# Redesigning a minibinder for spermidine acetyltransferase

The target was spermidine acetyltransferase from Bacillales: MRAVYLEGALVGFLVFCMKPDQDGNCWIPAVMIDEQHQGNGLGKAAMNALIQLMSSSNCTRIMIGHRPDNLAAGRLYESLGFNKVSEEGIDGEIIRLLQIS

The starting binder was: SHHVKYVRMDDIDKTPEEQAGWEAVKQGIKDYEKNEPGLTFAQILKKLAASPETWKLLKMLIKRHMAWPSHEPKLVHYN

This is the structural model for those sequences.
Amino acid sequence: MRAVYLEGALVGFLVFCMKPDQDGNCWIPAVMIDEQHQGNGLGKAAMNALIQLMSSSNCTRIMIGHRPDNLAAGRLYESLGFNKVSEEGIDGEIIRLLQIS
Amino acid sequence: SHHVKYVRMDDIDKTPEEQAGWEAVKQGIKDYEKNEPGLTFAQILKKLAASPETWKLLKMLIKRHMAWPSHEPKLVHYN
Repeated sequence: MRAVYLEGALVGFLVFCMKPDQDGNCWIPAVMIDEQHQGNGLGKAAMNALIQLMSSSNCTRIMIGHRPDNLAAGRLYESLGFNKVSEEGIDGEIIRLLQIS
Repeated sequence: SHHVKYVRMDDIDKTPEEQAGWEAVKQGIKDYEKNEPGLTFAQILKKLAASPETWKLLKMLIKRHMAWPSHEPKLVHYN
């Protein structure tokens, strides 16, 4: 788990795995951003920086899951290139894949 | 464009209560690995990130490290 700082202030946390699973997928199990930082592009900036970090660590397939009713998460991940690959994840979550090279 | 910085949880300044909470999260990972061999590491991390104990720790950390201490922190999950 990593804390996310913006200009010296703690604004969120990211949980990610850089060890691929049996199918070669690296996972981001949790993304949490303080409500006071919504709507200013912070979530996208944090995710872009995370994607760069994971890519430099041999992740070529990055997976994330979110609830179908979490529309803000869906919009964020789509804007980053995470495409839906399943709607039958654990607890009925939408599973998205970002393929890097 | 925003410039964000990542800090490892081990490297964040913590009160004794916050440190105890973080040690409990780390122990919870080890306990899941031992007791739930059918779970992937990502699934274990997801369960711990959603736990009330982890949530309590993260809120304490944000409240003490945020720029405007008069606001109650509210973490928004993107899951």

All structures and outcomes described here were predicted by computation, not measured in experiments.

## Candidate 1: L58I + Y78L

Binder Leu58, in the third helix, rested on target Phe13 and Met32. Binder Tyr78, near the C-terminus, lay among target residues including Val31, Ile33 and Leu76, and hydrogen-bonded to Gln38. Together, the changes were predicted to impair binding.

Ile58 lost target Met32, while Leu78 kept its backbone hydrogen bonds but packed only against Val31 and Ile33. Reduced hydrophobic contact was a likely cause, though neither change was tested alone. The starting sequence remained the working design.

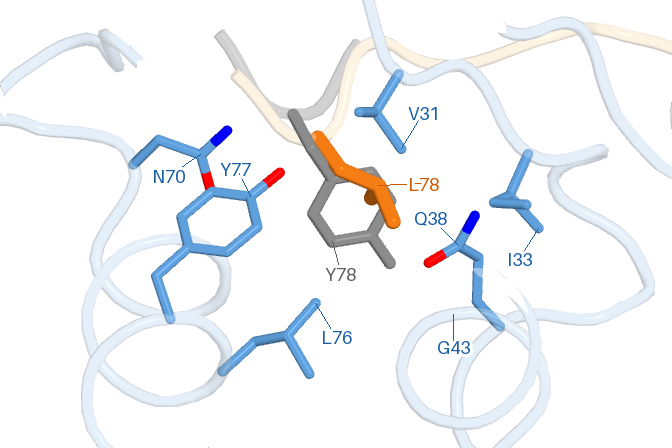
Y78L near target Val31, Ile33, Gln38 and Tyr77, with the old side chain in gray, the new one in orange and target residues in blue. Dashes in these pictures mark polar contacts in a single prediction; only those that persist from model to model count as bonds in the text.

## Candidate 2: L45F + L75Q

Binder Leu45, in the second helix, touched target Val15 and Pro29. Leu75, in the binder's second strand, covered target Phe13, Met32 and Ile33. Predicted affinity decreased, and the pair was dropped.

Phe45 reached no new partners, and Gln75 retained only target Met32. A polar amide probably suited that greasy patch poorly, although the bulkier Phe45 may also have contributed.

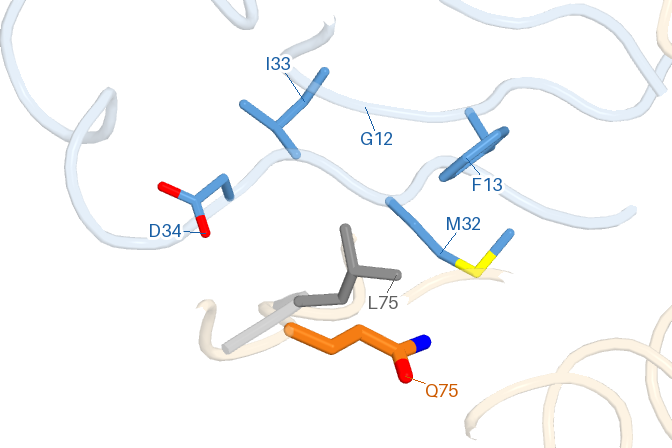
L75Q beside target Phe13, Met32 and Ile33.

## Candidate 3: H3R + K5R

Binder His3, in the N-terminal loop, only grazed target Tyr5, Leu6 and Glu7. Lys5, in the binder's first strand, paired its backbone with target Tyr5. The candidate was about level by the score, so the working design stood.

Arg3 settled against target Glu7, and Arg5 preserved the strand pairing. A backbone hydrogen bond can form with many side chains, which may explain the tolerance at position 5.

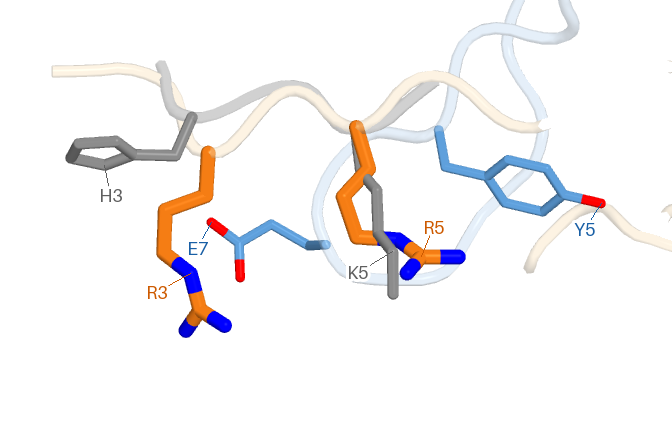
H3R and K5R with target Tyr5 and Glu7.

## Candidate 4: L58K

This change put a charged residue in place of binder Leu58, which lay against target Phe13 and Met32. It was predicted to destabilize the complex and was not kept.

Lys58 still touched both residues and also reached target Met1. The likely problem was chemical: an amino group is costly to pull out of water, and hydrophobic neighbors offer little in return.

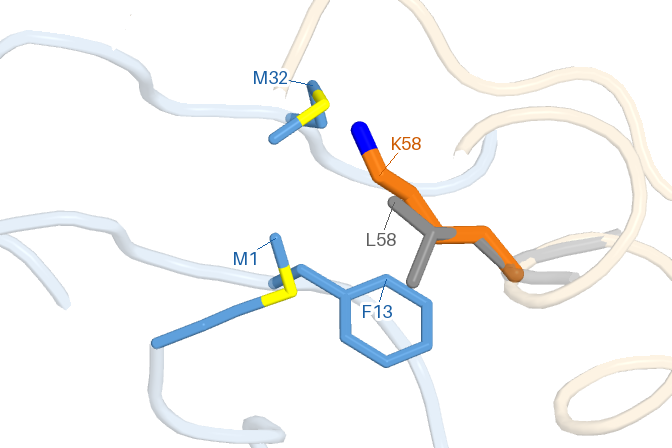
L58K among target Met1, Phe13 and Met32.

## Candidate 5: K5R + N79Q

Binder Lys5 shared a backbone hydrogen bond with target Tyr5. The binder's terminal Asn79 hydrogen-bonded to the target backbone at Pro29, Val31 and Gly65. Predicted affinity hardly moved, and neither change was retained.

Arg5 added packing against target Tyr5. Gln79 gave up the bonds to target Val31 and Gly65 but leaned on Ala30, so gains and losses may have offset each other.

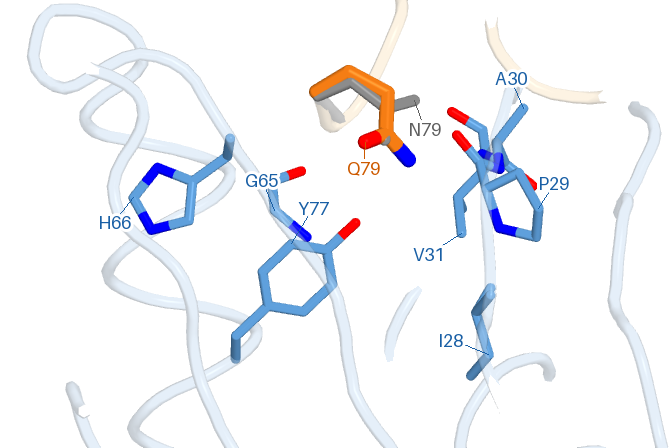
N79Q near target Pro29, Ala30, Val31 and Gly65.

## Candidate 6: Y6L

Binder Tyr6 pointed from the first strand into a pocket of target Val4, Leu14, Ala49, Leu50 and Leu53, and hydrogen-bonded to the backbone of Ala46 and Leu50. Replacing it was predicted to improve binding, and Y6L entered the working design.

Leu6 lost those hydrogen bonds and the contact with target Leu53, but kept the other pocket residues and added Arg2. Nearby, binder Val4 met target Ala45. The pocket probably accommodated a compact aliphatic group more easily than a long ring with a hydroxyl to bury.

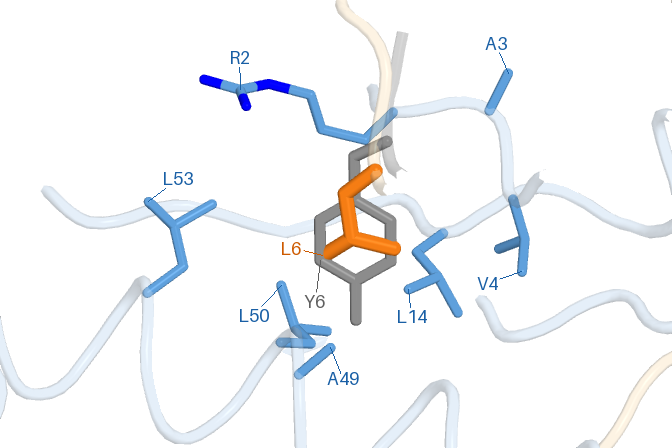
Y6L among target Arg2, Val4, Leu14, Ala49, Leu50 and Leu53.

## Candidate 7: F41W + L45I

In the binder's second helix, Phe41 touched target Cys17, and Leu45 touched target Val15 and Pro29. The candidate was inferior to the working design by the score and was set aside.

Trp41 spread across target Val15, Phe16, Cys17 and Pro29, while Ile45 kept leucine's partners. These contacts did not explain the result. Crowding by the indole, or isoleucine's weaker preference for helices, might have played a part.

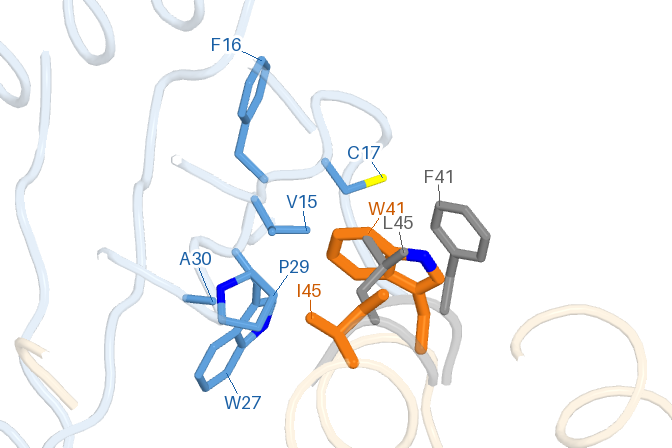
F41W and L45I with target Val15, Phe16, Cys17 and Pro29.

## Candidate 8: K74N + N79S

Binder Lys74, just before the second strand, used its backbone to bond with target Asp34 and Glu35. Binder Asn79 bonded to target Pro29, Val31 and Gly65. Expected affinity was essentially unchanged, and the working design stayed as it was.

Asn74 preserved the backbone bonds and added a side-chain hydrogen bond to target Glu35. The shorter Ser79 reached only target Pro29, suggesting that the other terminal bonds were dispensable or compensated for.

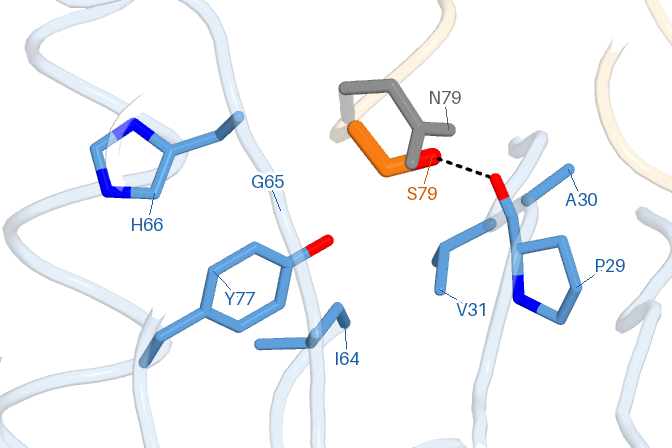
N79S near target Pro29, Val31 and Gly65.

## Candidate 9: M66G + W68D

Both positions lay in the loop after the binder's third helix. Met66 brushed target Ala9 and Leu10, and Trp68 had no consistent partner on the target. Predicted affinity increased, and both changes were carried forward.

Gly66 stayed marginal, and Asp68 only skimmed target Gln36. Elsewhere, however, binder His71 gained a hydrogen bond to target Asp34, and binder Asn79 regained one to target Asn70. Removing large, underused hydrophobic groups may have let the loop settle differently, though neither change could be credited alone.

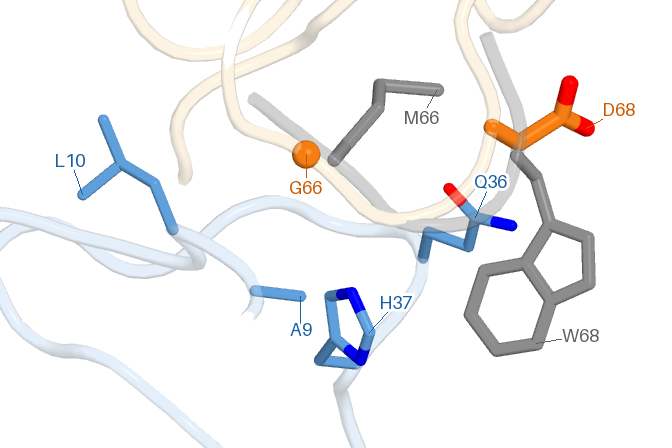
M66G and W68D with target Ala9, Leu10, Gln36 and His37.

## Candidate 10: H77L + N79H

Binder His77, in the second strand, lay against target Met32 and bonded through its backbone to Asn70. Binder Asn79 held hydrogen bonds to target Pro29, Val31, Gly65, Arg67 and Asn70. The complex was predicted to be about as stable as before, and the pair was not adopted.

Leu77 shifted to target Ala30. His79 packed against target His66, Arg67 and Glu93 and hydrogen-bonded to Glu93, apparently trading one workable arrangement for another.

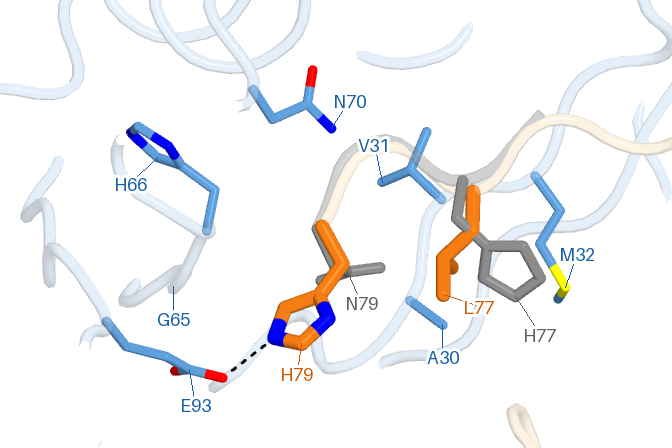
H77L and N79H near target Ala30, Met32, His66, Asn70 and Glu93.

## Candidate 11: L6F + L58V

Binder Leu6 occupied the pocket around target Leu14, Ala49 and Leu50, while binder Leu58 spanned target Phe13 and Met32. The combination was expected to reduce affinity, so both leucines stayed.

Phe6 extended to target Leu53, as tyrosine had. Val58 lost target Met32, as isoleucine had. An oversized ring at one site, a short β-branched residue at the other, or both could have been responsible.

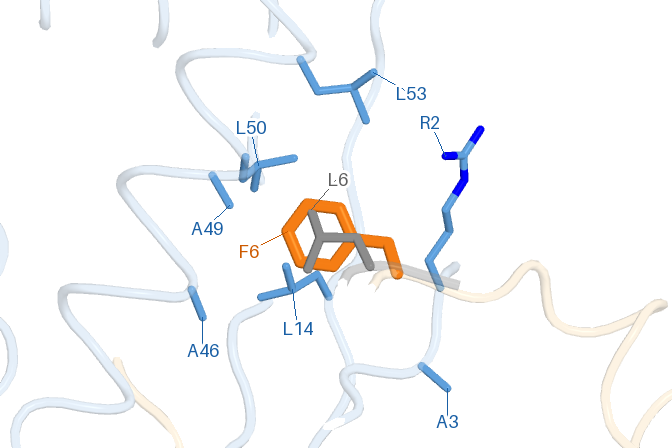
L6F among target Leu14, Ala49, Leu50 and Leu53.

## Candidate 12: K74R + Y78N

Binder Lys74 ran alongside target Glu35, and binder Tyr78 nestled among target Val31, Ile33, Ala72, Ala73 and Leu76. By the score, the candidate roughly tied with the working design and did not replace it.

Arg74 formed a salt bridge with target Glu35. Asn78 packed only against target Val31 but preserved the hydrogen bonds to Val31, Gln38 and Tyr77. Those bonds may have mattered more than the ring, or the salt bridge may have made up for the lost packing.

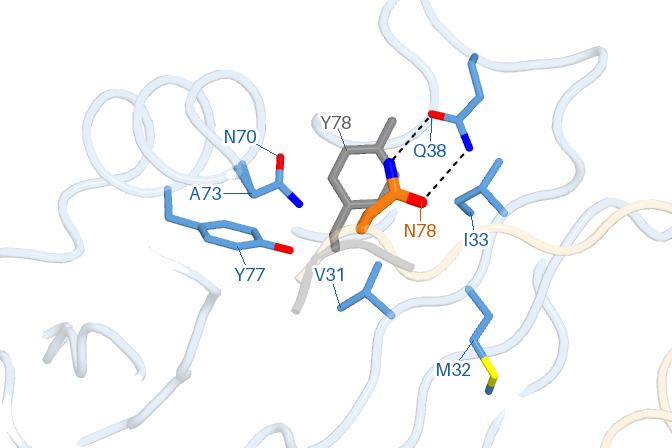
Y78N near target Val31, Ile33, Gln38 and Tyr77.

## Candidate 13: K5R + H71F

Binder Lys5 paired with target Tyr5, and binder His71, in a loop, hydrogen-bonded to target Asp34 and Gln36. Predicted binding stayed much the same, and the changes were left out.

Arg5 again maintained the pairing. Phe71, unable to form side-chain hydrogen bonds, made only glancing contact with target Gln36. The histidine's bonds therefore seemed not to be essential.

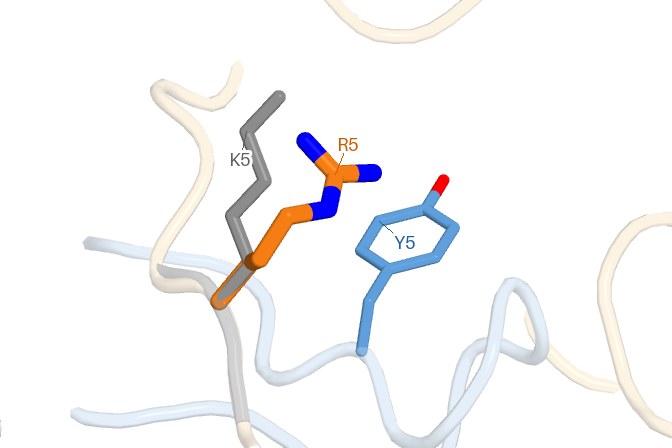
K5R beside target Tyr5.

## Candidate 14: W55Q + N79Q

Binder Trp55, in the third helix, had no persistent target contact in the working design. Binder Asn79 still bonded to the target backbone at Pro29, Val31, Gly65 and Arg67. This candidate was superior by the score and became the working design.

Gln55 lightly touched target Met32. Gln79 rested on target Ala30 and bonded to Val31 and Asn70, while binder Ile62 gained contact with target Asp34. N79Q had been neutral alongside K5R, hinting that replacing an idle tryptophan helped, but the background differed and W55Q was never tested alone.

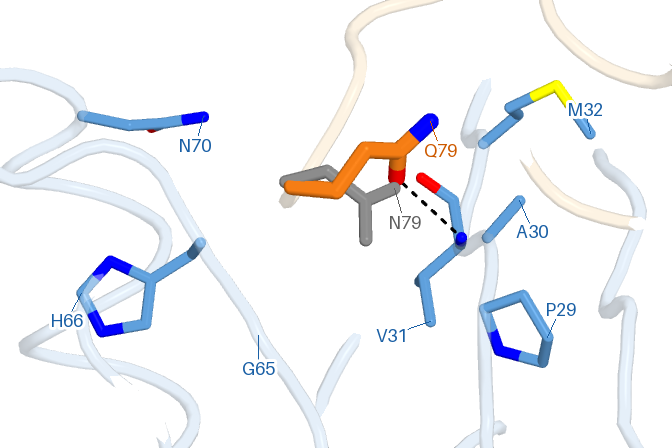
N79Q with target Ala30, Val31 and Asn70.

## Candidate 15: L61P

Binder Leu61 sat within the third helix, against target Phe13. Proline there was predicted to impair binding and was discarded.

Pro61 touched target Leu10 instead, and binder His65 stopped packing against that residue. Proline lacks the backbone NH that a helix uses for hydrogen bonding, so it probably distorted this segment as well as giving up a hydrophobic contact.

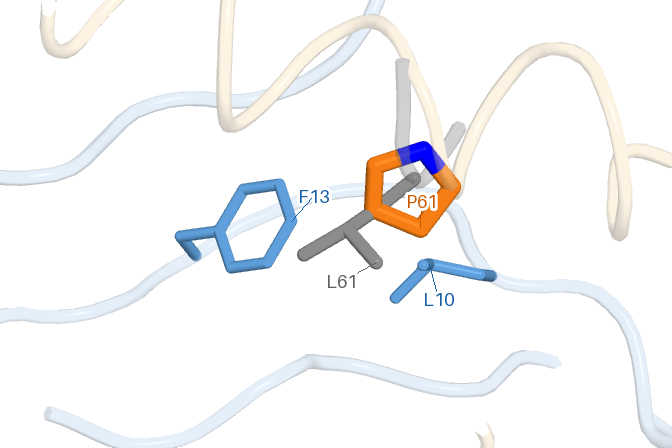
L61P near target Leu10 and Phe13.

## Candidate 16: L6F + L75Y

Binder Leu6 sat in the pocket by target Leu14 and Leu50, and binder Leu75 lay on target Met32 and Ile33. With both made aromatic, predicted affinity decreased, leaving the working design in place.

Phe6 added target Leu53 and Tyr75 added target Phe13, while binder Lys74 lost a salt bridge to target Glu35. The rings may have been too bulky despite their extra reach, though their separate effects were unresolved.

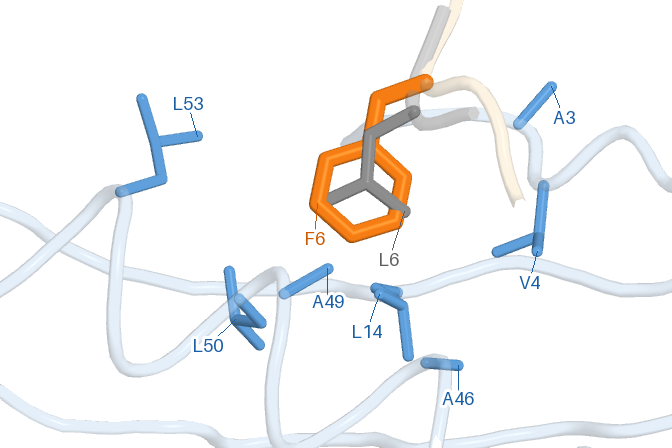
L6F with target Val4, Leu14, Leu50 and Leu53.

## The final design: Y6L + W55Q + M66G + W68D + N79Q

Candidate 14 was the best overall. It was far superior to the starting binder by the score, and its interface was predicted with confidence.

Its sequence was: SHHVKLVRMDDIDKTPEEQAGWEAVKQGIKDYEKNEPGLTFAQILKKLAASPETQKLLKMLIKRHGADPSHEPKLVHYQ

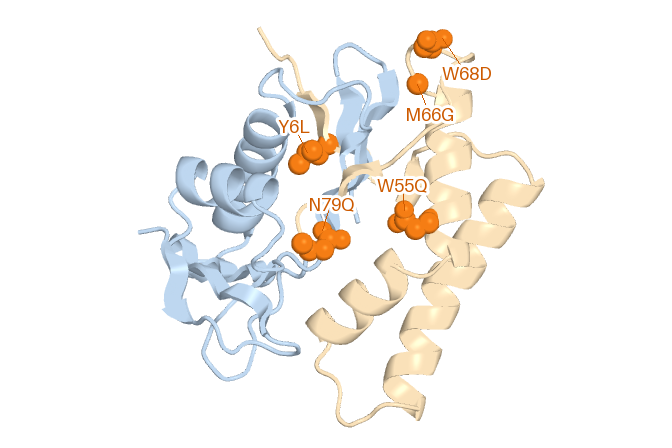
The whole final complex, with the target in pale blue, the binder in pale orange and side chains that differ from the start as orange spheres.

## What this target wants from a binder

The predictions favored a binder that paired two strands with the target's backbone. Binder positions 5 and 7 bonded to target Tyr5 and Ala3, and binder positions 74, 76 and 78 to target Glu35, Ile33 and Val31.

Around that framework, they favored medium-sized hydrophobic side chains. The clearest cases were leucine at binder position 6, in the pocket by target Leu14 and Leu50, and leucines at binder positions 58 and 61, against target Phe13. Binder Phe41, Leu45 and Leu75 also looked worth keeping, although that evidence came only from paired changes.

At the margins, the predictions favored glycine or polar residues over large hydrophobic ones at binder positions 55, 66 and 68, again judged in pairs. Binder positions 3, 5, 71, 74, 77 and 79 accepted substitutions. Position 78 tolerated a hydrogen-bonding asparagine when binder Arg74 accompanied it.

The things to avoid were lysine at binder position 58, proline at 61 and tyrosine at 6. Less certainly, the same went for phenylalanine at 6, β-branched residues at 58, and glutamine or tyrosine at 75. Touching more of the target did not reliably improve predicted binding, and a side chain's size and polarity appeared to matter more.